Student: The target is the small subunit of nitrite reductase (NAD(P)H) from Alteromonadaceae.

Target sequence: MSTSNNWVTVCSDTDLVSNSGVCALLNDQQIALFQIKVGNDIQIFAVSNWDPIGKANVLYRGLLGSVENAKVIISPLYKQRYCLDSGQCLDDDTIKLLVYPVRIEQNQVQLQLVD

Starting minibinder: GRILDFSIEEFLELLKGGDYIAIDMGEAAFKSEEERQAFEEYLKEAEKYGIKYEVDKDANYLFYREDQ

Here is the predicted structure of the unmutated complex.
Amino acid sequence: MSTSNNWVTVCSDTDLVSNSGVCALLNDQQIALFQIKVGNDIQIFAVSNWDPIGKANVLYRGLLGSVENAKVIISPLYKQRYCLDSGQCLDDDTIKLLVYPVRIEQNQVQLQLVD
Amino acid sequence: GRILDFSIEEFLELLKGGDYIAIDMGEAAFKSEEERQAFEEYLKEAEKYGIKYEVDKDANYLFYREDQ
């Protein structure tokens, strides 16, 4: 039995900034939201704002990019790279971010909380 | 801003293997005219080392290396 259809609206799609991050607060969790725009292609991602290496809620301020076709966020503190799809740190294979399902539905940015 | 926290050497390393960096350099990207000028000098220096970029009408920069 699945109740995982719990999509929660956290902001309007117009609150996102292309090639930049914003931080949402949902159920006391800081969630970094990213929109990557390259040409006409737009992708959105949601990860924990907590940088487990830097030990601070800073990931929304990082740089966005791609490594071998994986979209990444680069921490502003120690410049480590995290895959936005999986959460995997590309510079330390023992470290992984929480990644949240995210979508835009009728101009609303929606997340599913994860354990 | 944020890109200026990276040396050219660090930036080249971020871009190896066909990698790219996408940055919003819109209206609020710079705190001062001095910071804007530093960014422009940074771009000139980066180009000498083979860093290329494309800019759209909203000041979104896409940085990459021409040859890997």

Every structure here, and every gain, loss or lack of change in binding, is a computational estimate rather than a measurement.

The first step is D19S. Binder Asp19 touches target Ser66 and Val67 and hydrogen-bonds to the Glu68 backbone. Should I expect binding to stay intact, or change?

Tutor: Expect it to stay intact, and the start remains the baseline. Ser19 trades those contacts for a hydrogen bond to the target's Ser66 backbone, which may compensate.

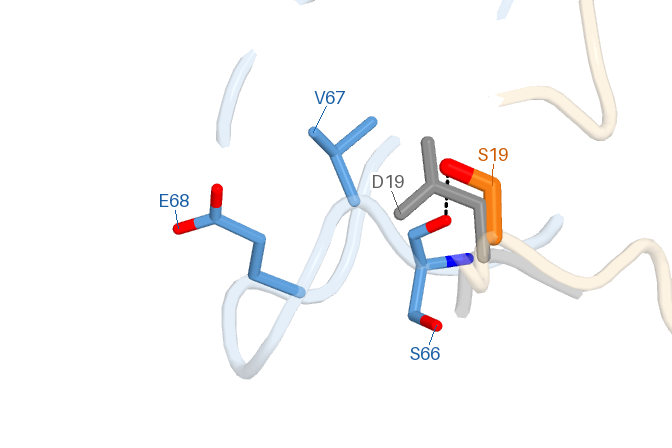
D19S, with the old side chain gray, the new one orange, and target Ser66, Val67 and Glu68 blue. In every panel, a dashed line is a polar contact in that particular model; only those that persist from model to model count as bonds in the text.

Student: Binder Ala22, in the first strand, touches target Asn19 and pairs backbones with Leu64. After A22F, does predicted binding go down?

Tutor: Yes, it goes down. Phe22 adds contacts with target Ile36, Val38, Gly65, Ser66 and Lys71, but binder Tyr20 loses Val38, Gly65 and Lys71. The two rings probably compete for space.

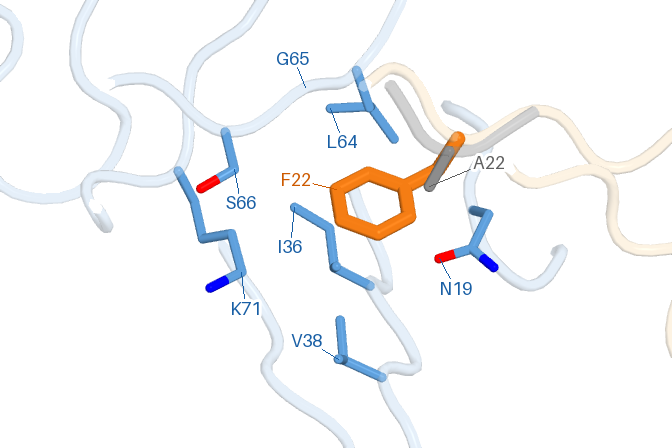
A22F among target Asn19, Ile36, Val38, Leu64 and Lys71.

Student: D19Y replaces the binder's aspartate beside target Ser66, Val67 and Glu68. Is this variant predicted to bind more tightly than the baseline?

Tutor: No, predicted binding is far weaker, and the binder cannot be placed reliably. A bulky ring may fit poorly where the target's strand turns into a loop.

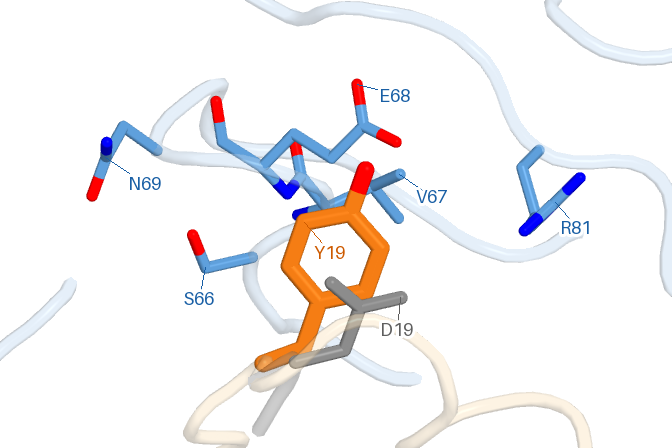
D19Y overlaid on the earlier pose, with target Ser66, Val67, Glu68 and Asn69.

Student: Binder Tyr20 lies against target Val38, Gly65, Ser66 and Lys71, pairing backbones with Ser66. Classify predicted binding after Y20R as increased, decreased or unchanged.

Tutor: Greatly decreased, with no dependable bound arrangement. Arginine probably cannot replace the ring's broad packing, and it would bring positive charge near target Lys71.

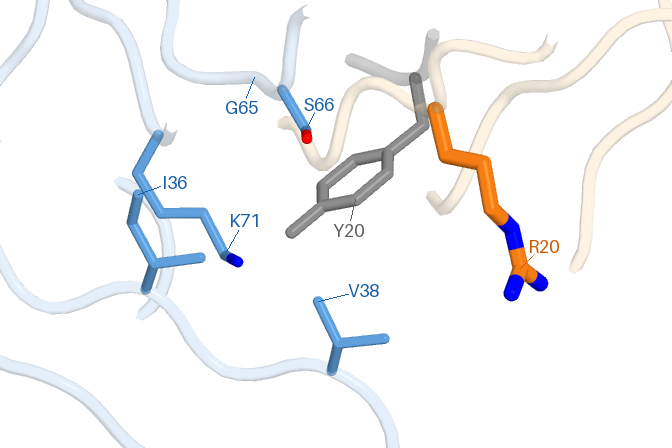
Y20R overlaid on the earlier pose, with target Val38, Gly65, Ser66 and Lys71.

Student: Leu62, in the binder's third strand, touches target Val38. Should I expect L62H to preserve binding, or change it?

Tutor: Expect a change for the worse. The pose becomes uncertain, so I can only infer that polar histidine is a poor partner for the nonpolar valine.

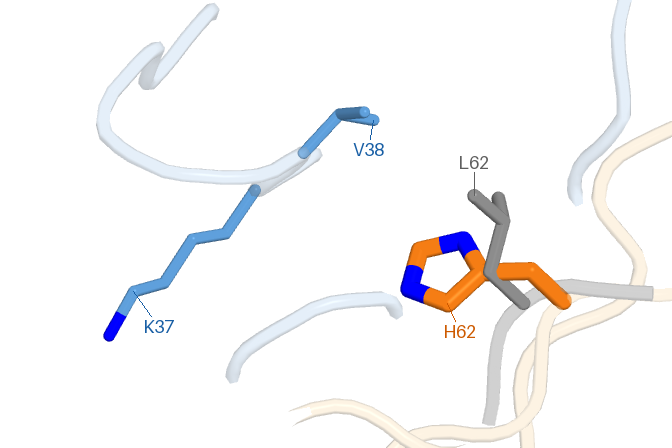
L62H beside target Lys37 and Val38.

Student: Gly18, in a binder loop, has no steady contact with the target. Does predicted binding fall after G18T?

Tutor: No, it rises instead, and this becomes the baseline. Thr18 meets target Val67. Binder Arg2, Phe11 and Leu14 also gain contacts with target Arg61, Leu63 and Lys79 respectively, while binder Tyr20 loses target Lys71. Threonine may both add packing and steady the loop.

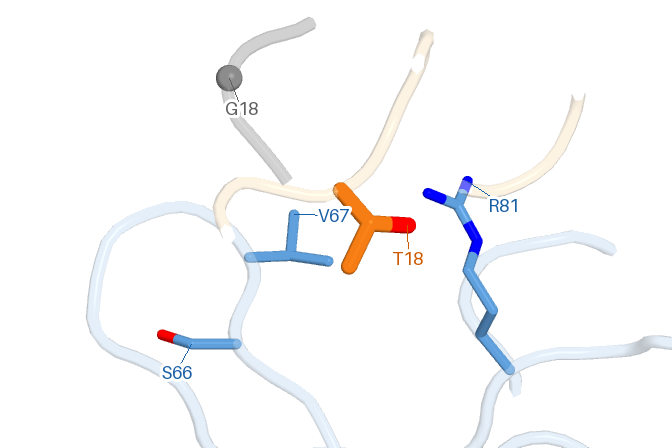
G18T with target Ser66, Val67 and Arg81, the old binder overlaid on the new pose.

Student: Asp24, in the binder's first strand, touches target Val17 and shares a backbone hydrogen bond with Asn19. Is the D24N variant modelled as binding more tightly?

Tutor: Yes, it is predicted to bind more tightly, and it joins G18T in the baseline. Asn24 makes the same contacts, so they do not explain the gain. A neutral amide may be cheaper to shield from water than a charge.

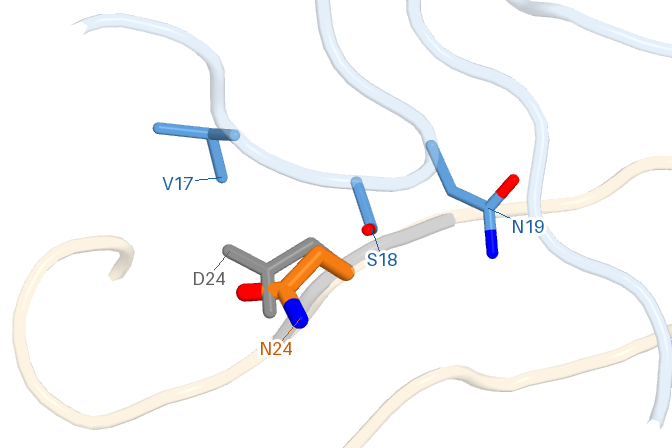
D24N beside target Val17, Ser18 and Asn19.

Student: Leu14, in the binder's first helix, rests against target Ile74 and Lys79. With L14D, is predicted binding increased, decreased or unchanged?

Tutor: Essentially unchanged, so leucine stays. Asp14 loses Ile74 but still touches Lys79 and forms a salt bridge with it, plausibly an even trade.

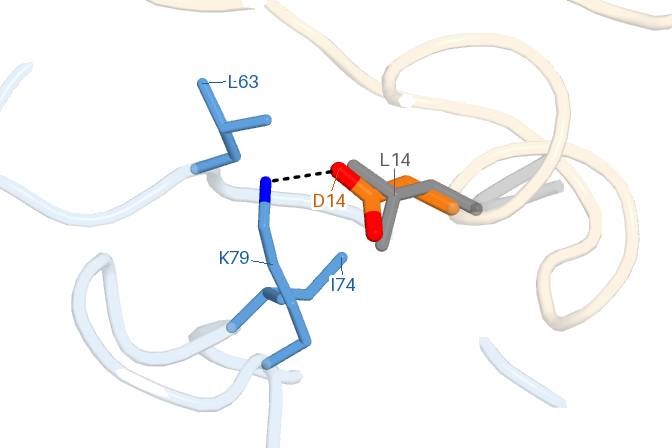
L14D near target Leu63, Ile74 and Lys79.

Student: A22E alters the binder's alanine next to target Asn19 and Leu64. Should I expect binding to hold, or shift?

Tutor: Expect a large shift for the worse. Glu22 keeps those contacts and forms a salt bridge with target Lys71, and binder Thr18 reaches target Gly65. However, binder Asp19 loses hydrogen bonds to target Ser66 and Asn69, and binder Tyr20 leaves target Val38. As with phenylalanine, a larger side chain here seems to disturb its neighbours.

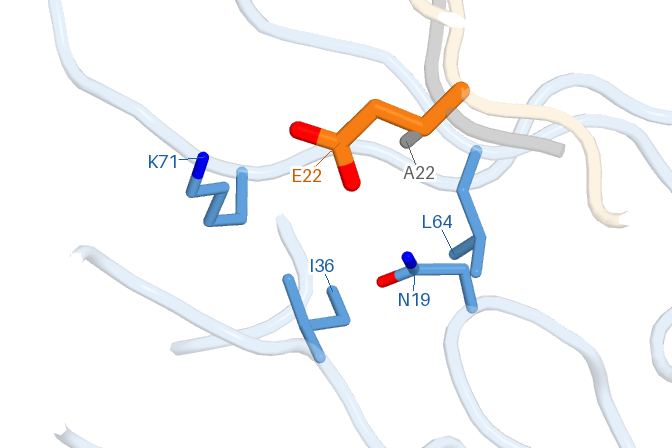
A22E among target Asn19, Ile36, Leu64 and Lys71.

Student: Ile21, in the binder's first strand, contacts target Leu63 and Ile74. Does I21F lower predicted binding?

Tutor: No, it stays level, and isoleucine remains. Phe21 touches the same pair, suggesting this hydrophobic patch accepts either shape. Binder Asp5 and Phe6 gain target Arg61 and Pro76 respectively, while binder Thr18 loses target Val67.

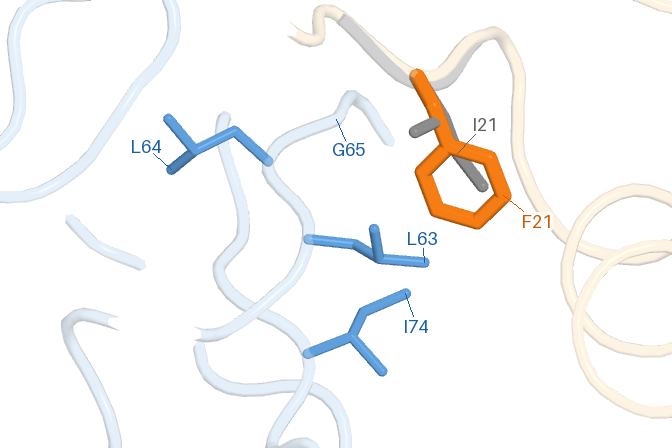
I21F beside target Leu63 and Ile74.

Student: Phe6, in a binder loop, sits against target Leu63 and Lys79. Is the F6Y variant expected to bind more tightly than the baseline?

Tutor: Yes, predicted binding is tighter, and the mutation is carried forward. Tyr6 keeps both partners, while binder Gly17 loses a backbone hydrogen bond to target Arg81. These contacts leave the gain unexplained, though a hydroxyl might suit a partly exposed spot near lysine.

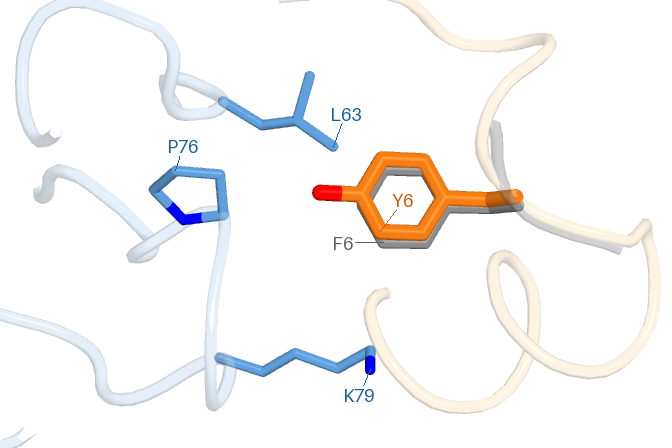
F6Y near target Leu63, Pro76 and Lys79.

Student: L62F changes the binder's leucine against target Val38. How would you classify its predicted effect on binding?

Tutor: About unchanged, so leucine stays. Phe62 still covers Val38, though binder Tyr20 loses it. Binder Asn24 and Asn60 gain hydrogen bonds to target Ser18, while binder Lys57 nears the like-charged target Lys37. Taken with histidine, this suggests the position needs nonpolar character more than a particular shape.

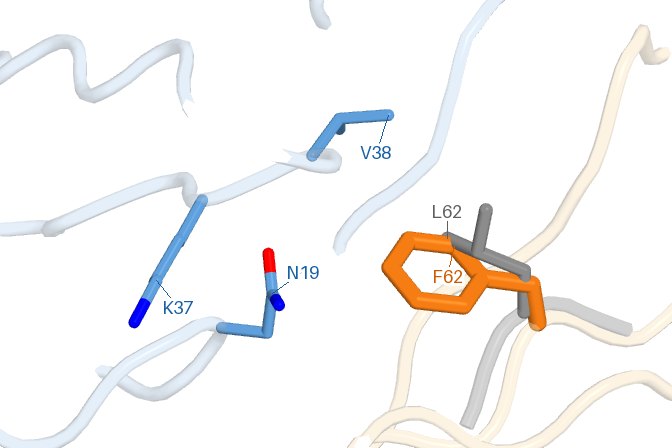
L62F near target Asn19, Lys37 and Val38.

Student: Binder Asp19 now touches target Ser66 and Val67, hydrogen-bonding to Ser66 and the backbones of Glu68 and Asn69. Should I expect D19E to leave binding intact?

Tutor: Yes, expect it intact, and aspartate stays. Glu19 preserves that network and also leans on Glu68, so the extra length appears tolerable. Binder Gly17 regains target Arg81, and the salt bridge to target Lys37 passes from binder Asp58 to Asp56.

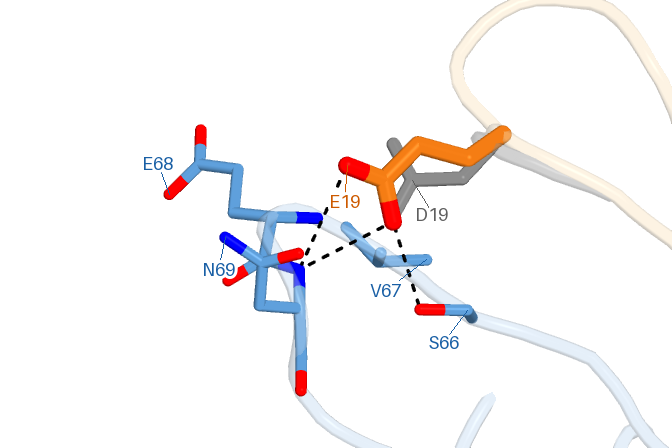
D19E beside target Ser66, Val67, Glu68 and Asn69.

Student: Ile23, in the binder's first strand, touches target Leu63. After I23S, does predicted binding drop?

Tutor: No, it holds level, and the baseline stands. Ser23 loses Leu63 and only grazes target Asn19, while binder Asp56 pairs with target Lys37. Other binder residues probably cover Leu63 well enough.

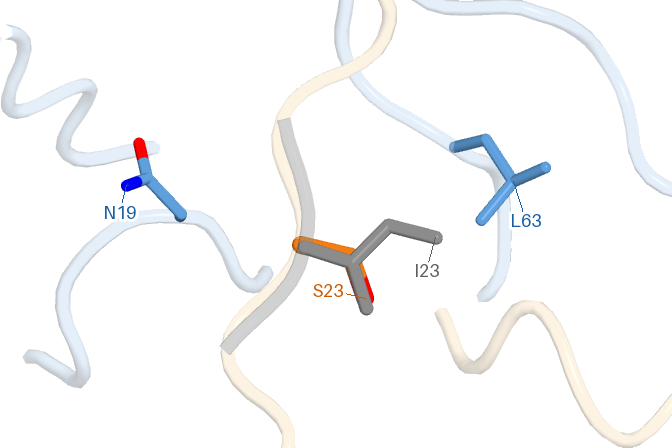
I23S with target Asn19 and Leu63.

Student: Asp58, in a binder loop, forms a salt bridge with target Lys37. Is the D58S variant predicted to bind more tightly?

Tutor: No, predicted binding is essentially unchanged, so aspartate remains. Ser58 has no lasting target contact, but binder Asp56 takes over the bridge, which may cover the loss.

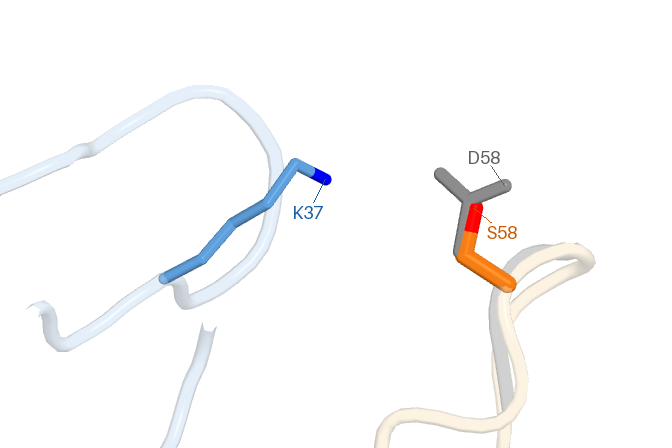
D58S with target Lys37.

Student: D19W replaces the binder's aspartate that hydrogen-bonds to target Ser66, Glu68 and Asn69. Is predicted binding increased, decreased or unchanged?

Tutor: Decreased. Trp19 keeps the backbone pairing with Ser66 and touches Glu68, but the other hydrogen bonds disappear. Binder Thr18 shifts from target Val67 to Gly65, and new links to target Arg81 and Lys37 apparently cannot compensate. Like tyrosine, tryptophan seems too bulky here.

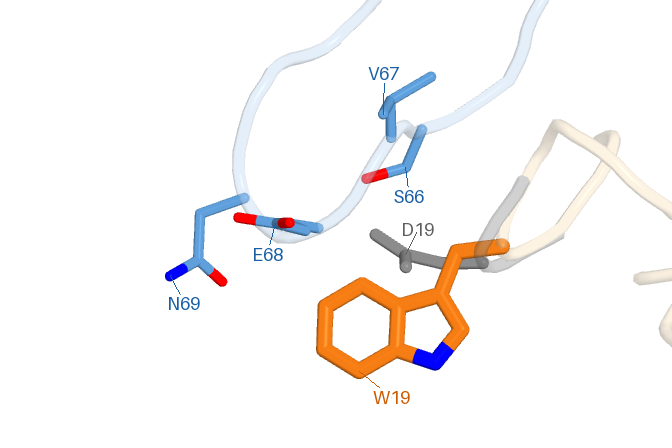
D19W beside target Ser66, Val67, Glu68 and Asn69.

Student: I23V shortens the binder's isoleucine against target Leu63. Should I expect binding to change?

Tutor: Expect it to stay about the same, with no new baseline. Val23 loses Leu63 and merely brushes target Asn19, and binder Asp56 again bridges to target Lys37. As with serine, the lost contact looks dispensable.

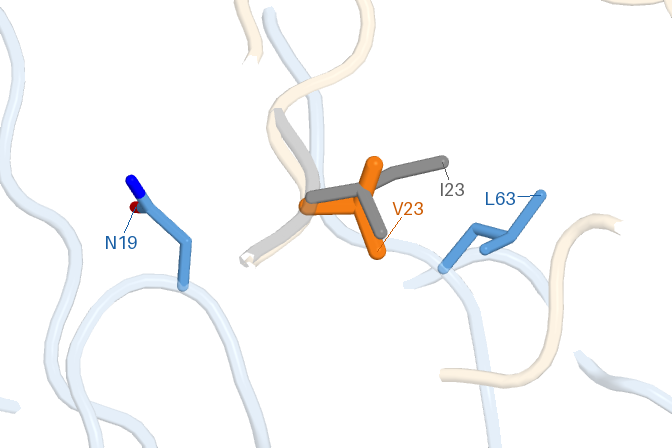
I23V with target Asn19 and Leu63.

Student: Asp56, in the binder's second strand, scarcely reaches target Lys37 in the baseline. Does predicted binding go down with D56E?

Tutor: No, it stays level, and the mutation is not kept. Glu56 hydrogen-bonds to the target's Gly39 backbone, and binder Asn60 to target Ser18. Such bonds may do little more than replace bonds to water.

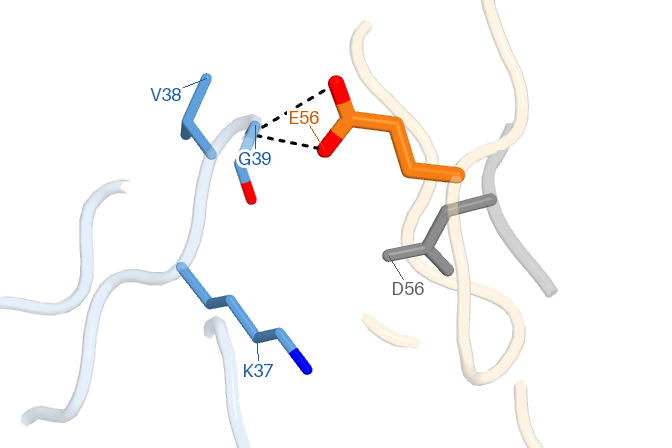
D56E near target Lys37, Val38 and Gly39.

Student: D58G removes the binder side chain that bridges to target Lys37. Is this variant expected to bind more tightly?

Tutor: No, computed binding is much the same, so Asp58 stays. Gly58 makes no steady contact, while binder Asn24 gains a hydrogen bond to the target's Ser18 backbone. The salt bridge appears optional.

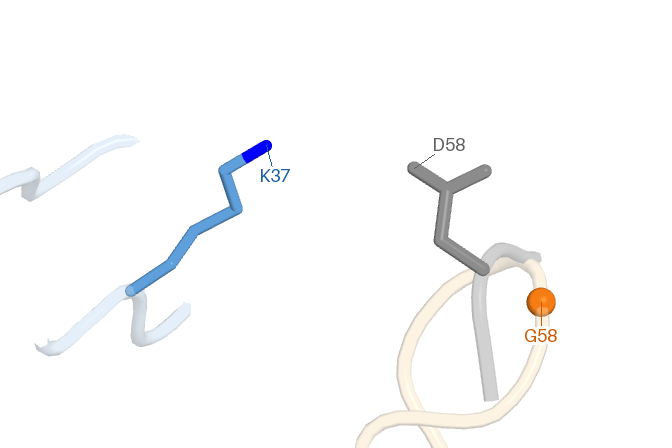
D58G with target Lys37.

Student: Which design ranks highest overall?

Tutor: The one carrying F6Y, G18T and D24N, which is predicted to bind far better than the start and has a confidently modelled interface.

Its sequence: GRILDYSIEEFLELLKGTDYIAINMGEAAFKSEEERQAFEEYLKEAEKYGIKYEVDKDANYLFYREDQ

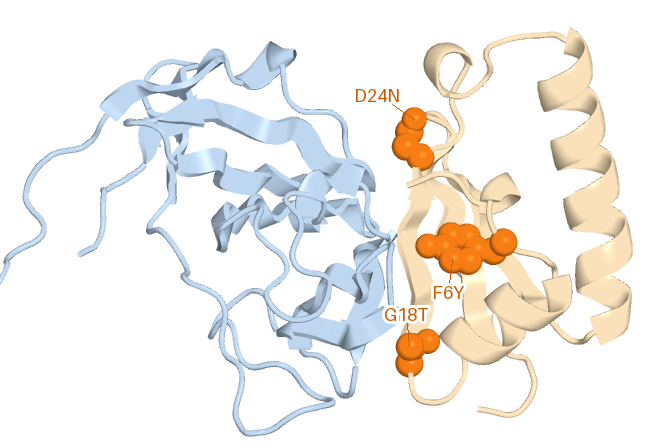
The final complex, with the target pale blue, the binder pale orange, and the F6Y, G18T and D24N side chains as orange spheres.

Student: What does this target want from a binder?

Tutor: The predictions favor a binder strand that pairs with the target's backbone at Leu64 and Ser66. Along that strand, they favor a modest polar residue at 19 (aspartate, glutamate or serine), tyrosine at 20 against target Val38 and Gly65, a hydrophobic residue at 21 over target Leu63 and Ile74, and a small alanine at 22.

Around this core, they favor binder Thr18 against target Val67, neutral asparagine at binder position 24, binder Tyr6 by target Leu63 and Lys79, and leucine or phenylalanine at binder position 62 against target Val38. Binder positions 14, 23, 56 and 58 tolerate the substitutions tried.

On the binder, the predictions disfavor large aromatics at 19, arginine at 20, bulk or negative charge at 22, and histidine at 62. They give little reason to add a salt bridge, least of all one that disturbs the fit of the paired strand.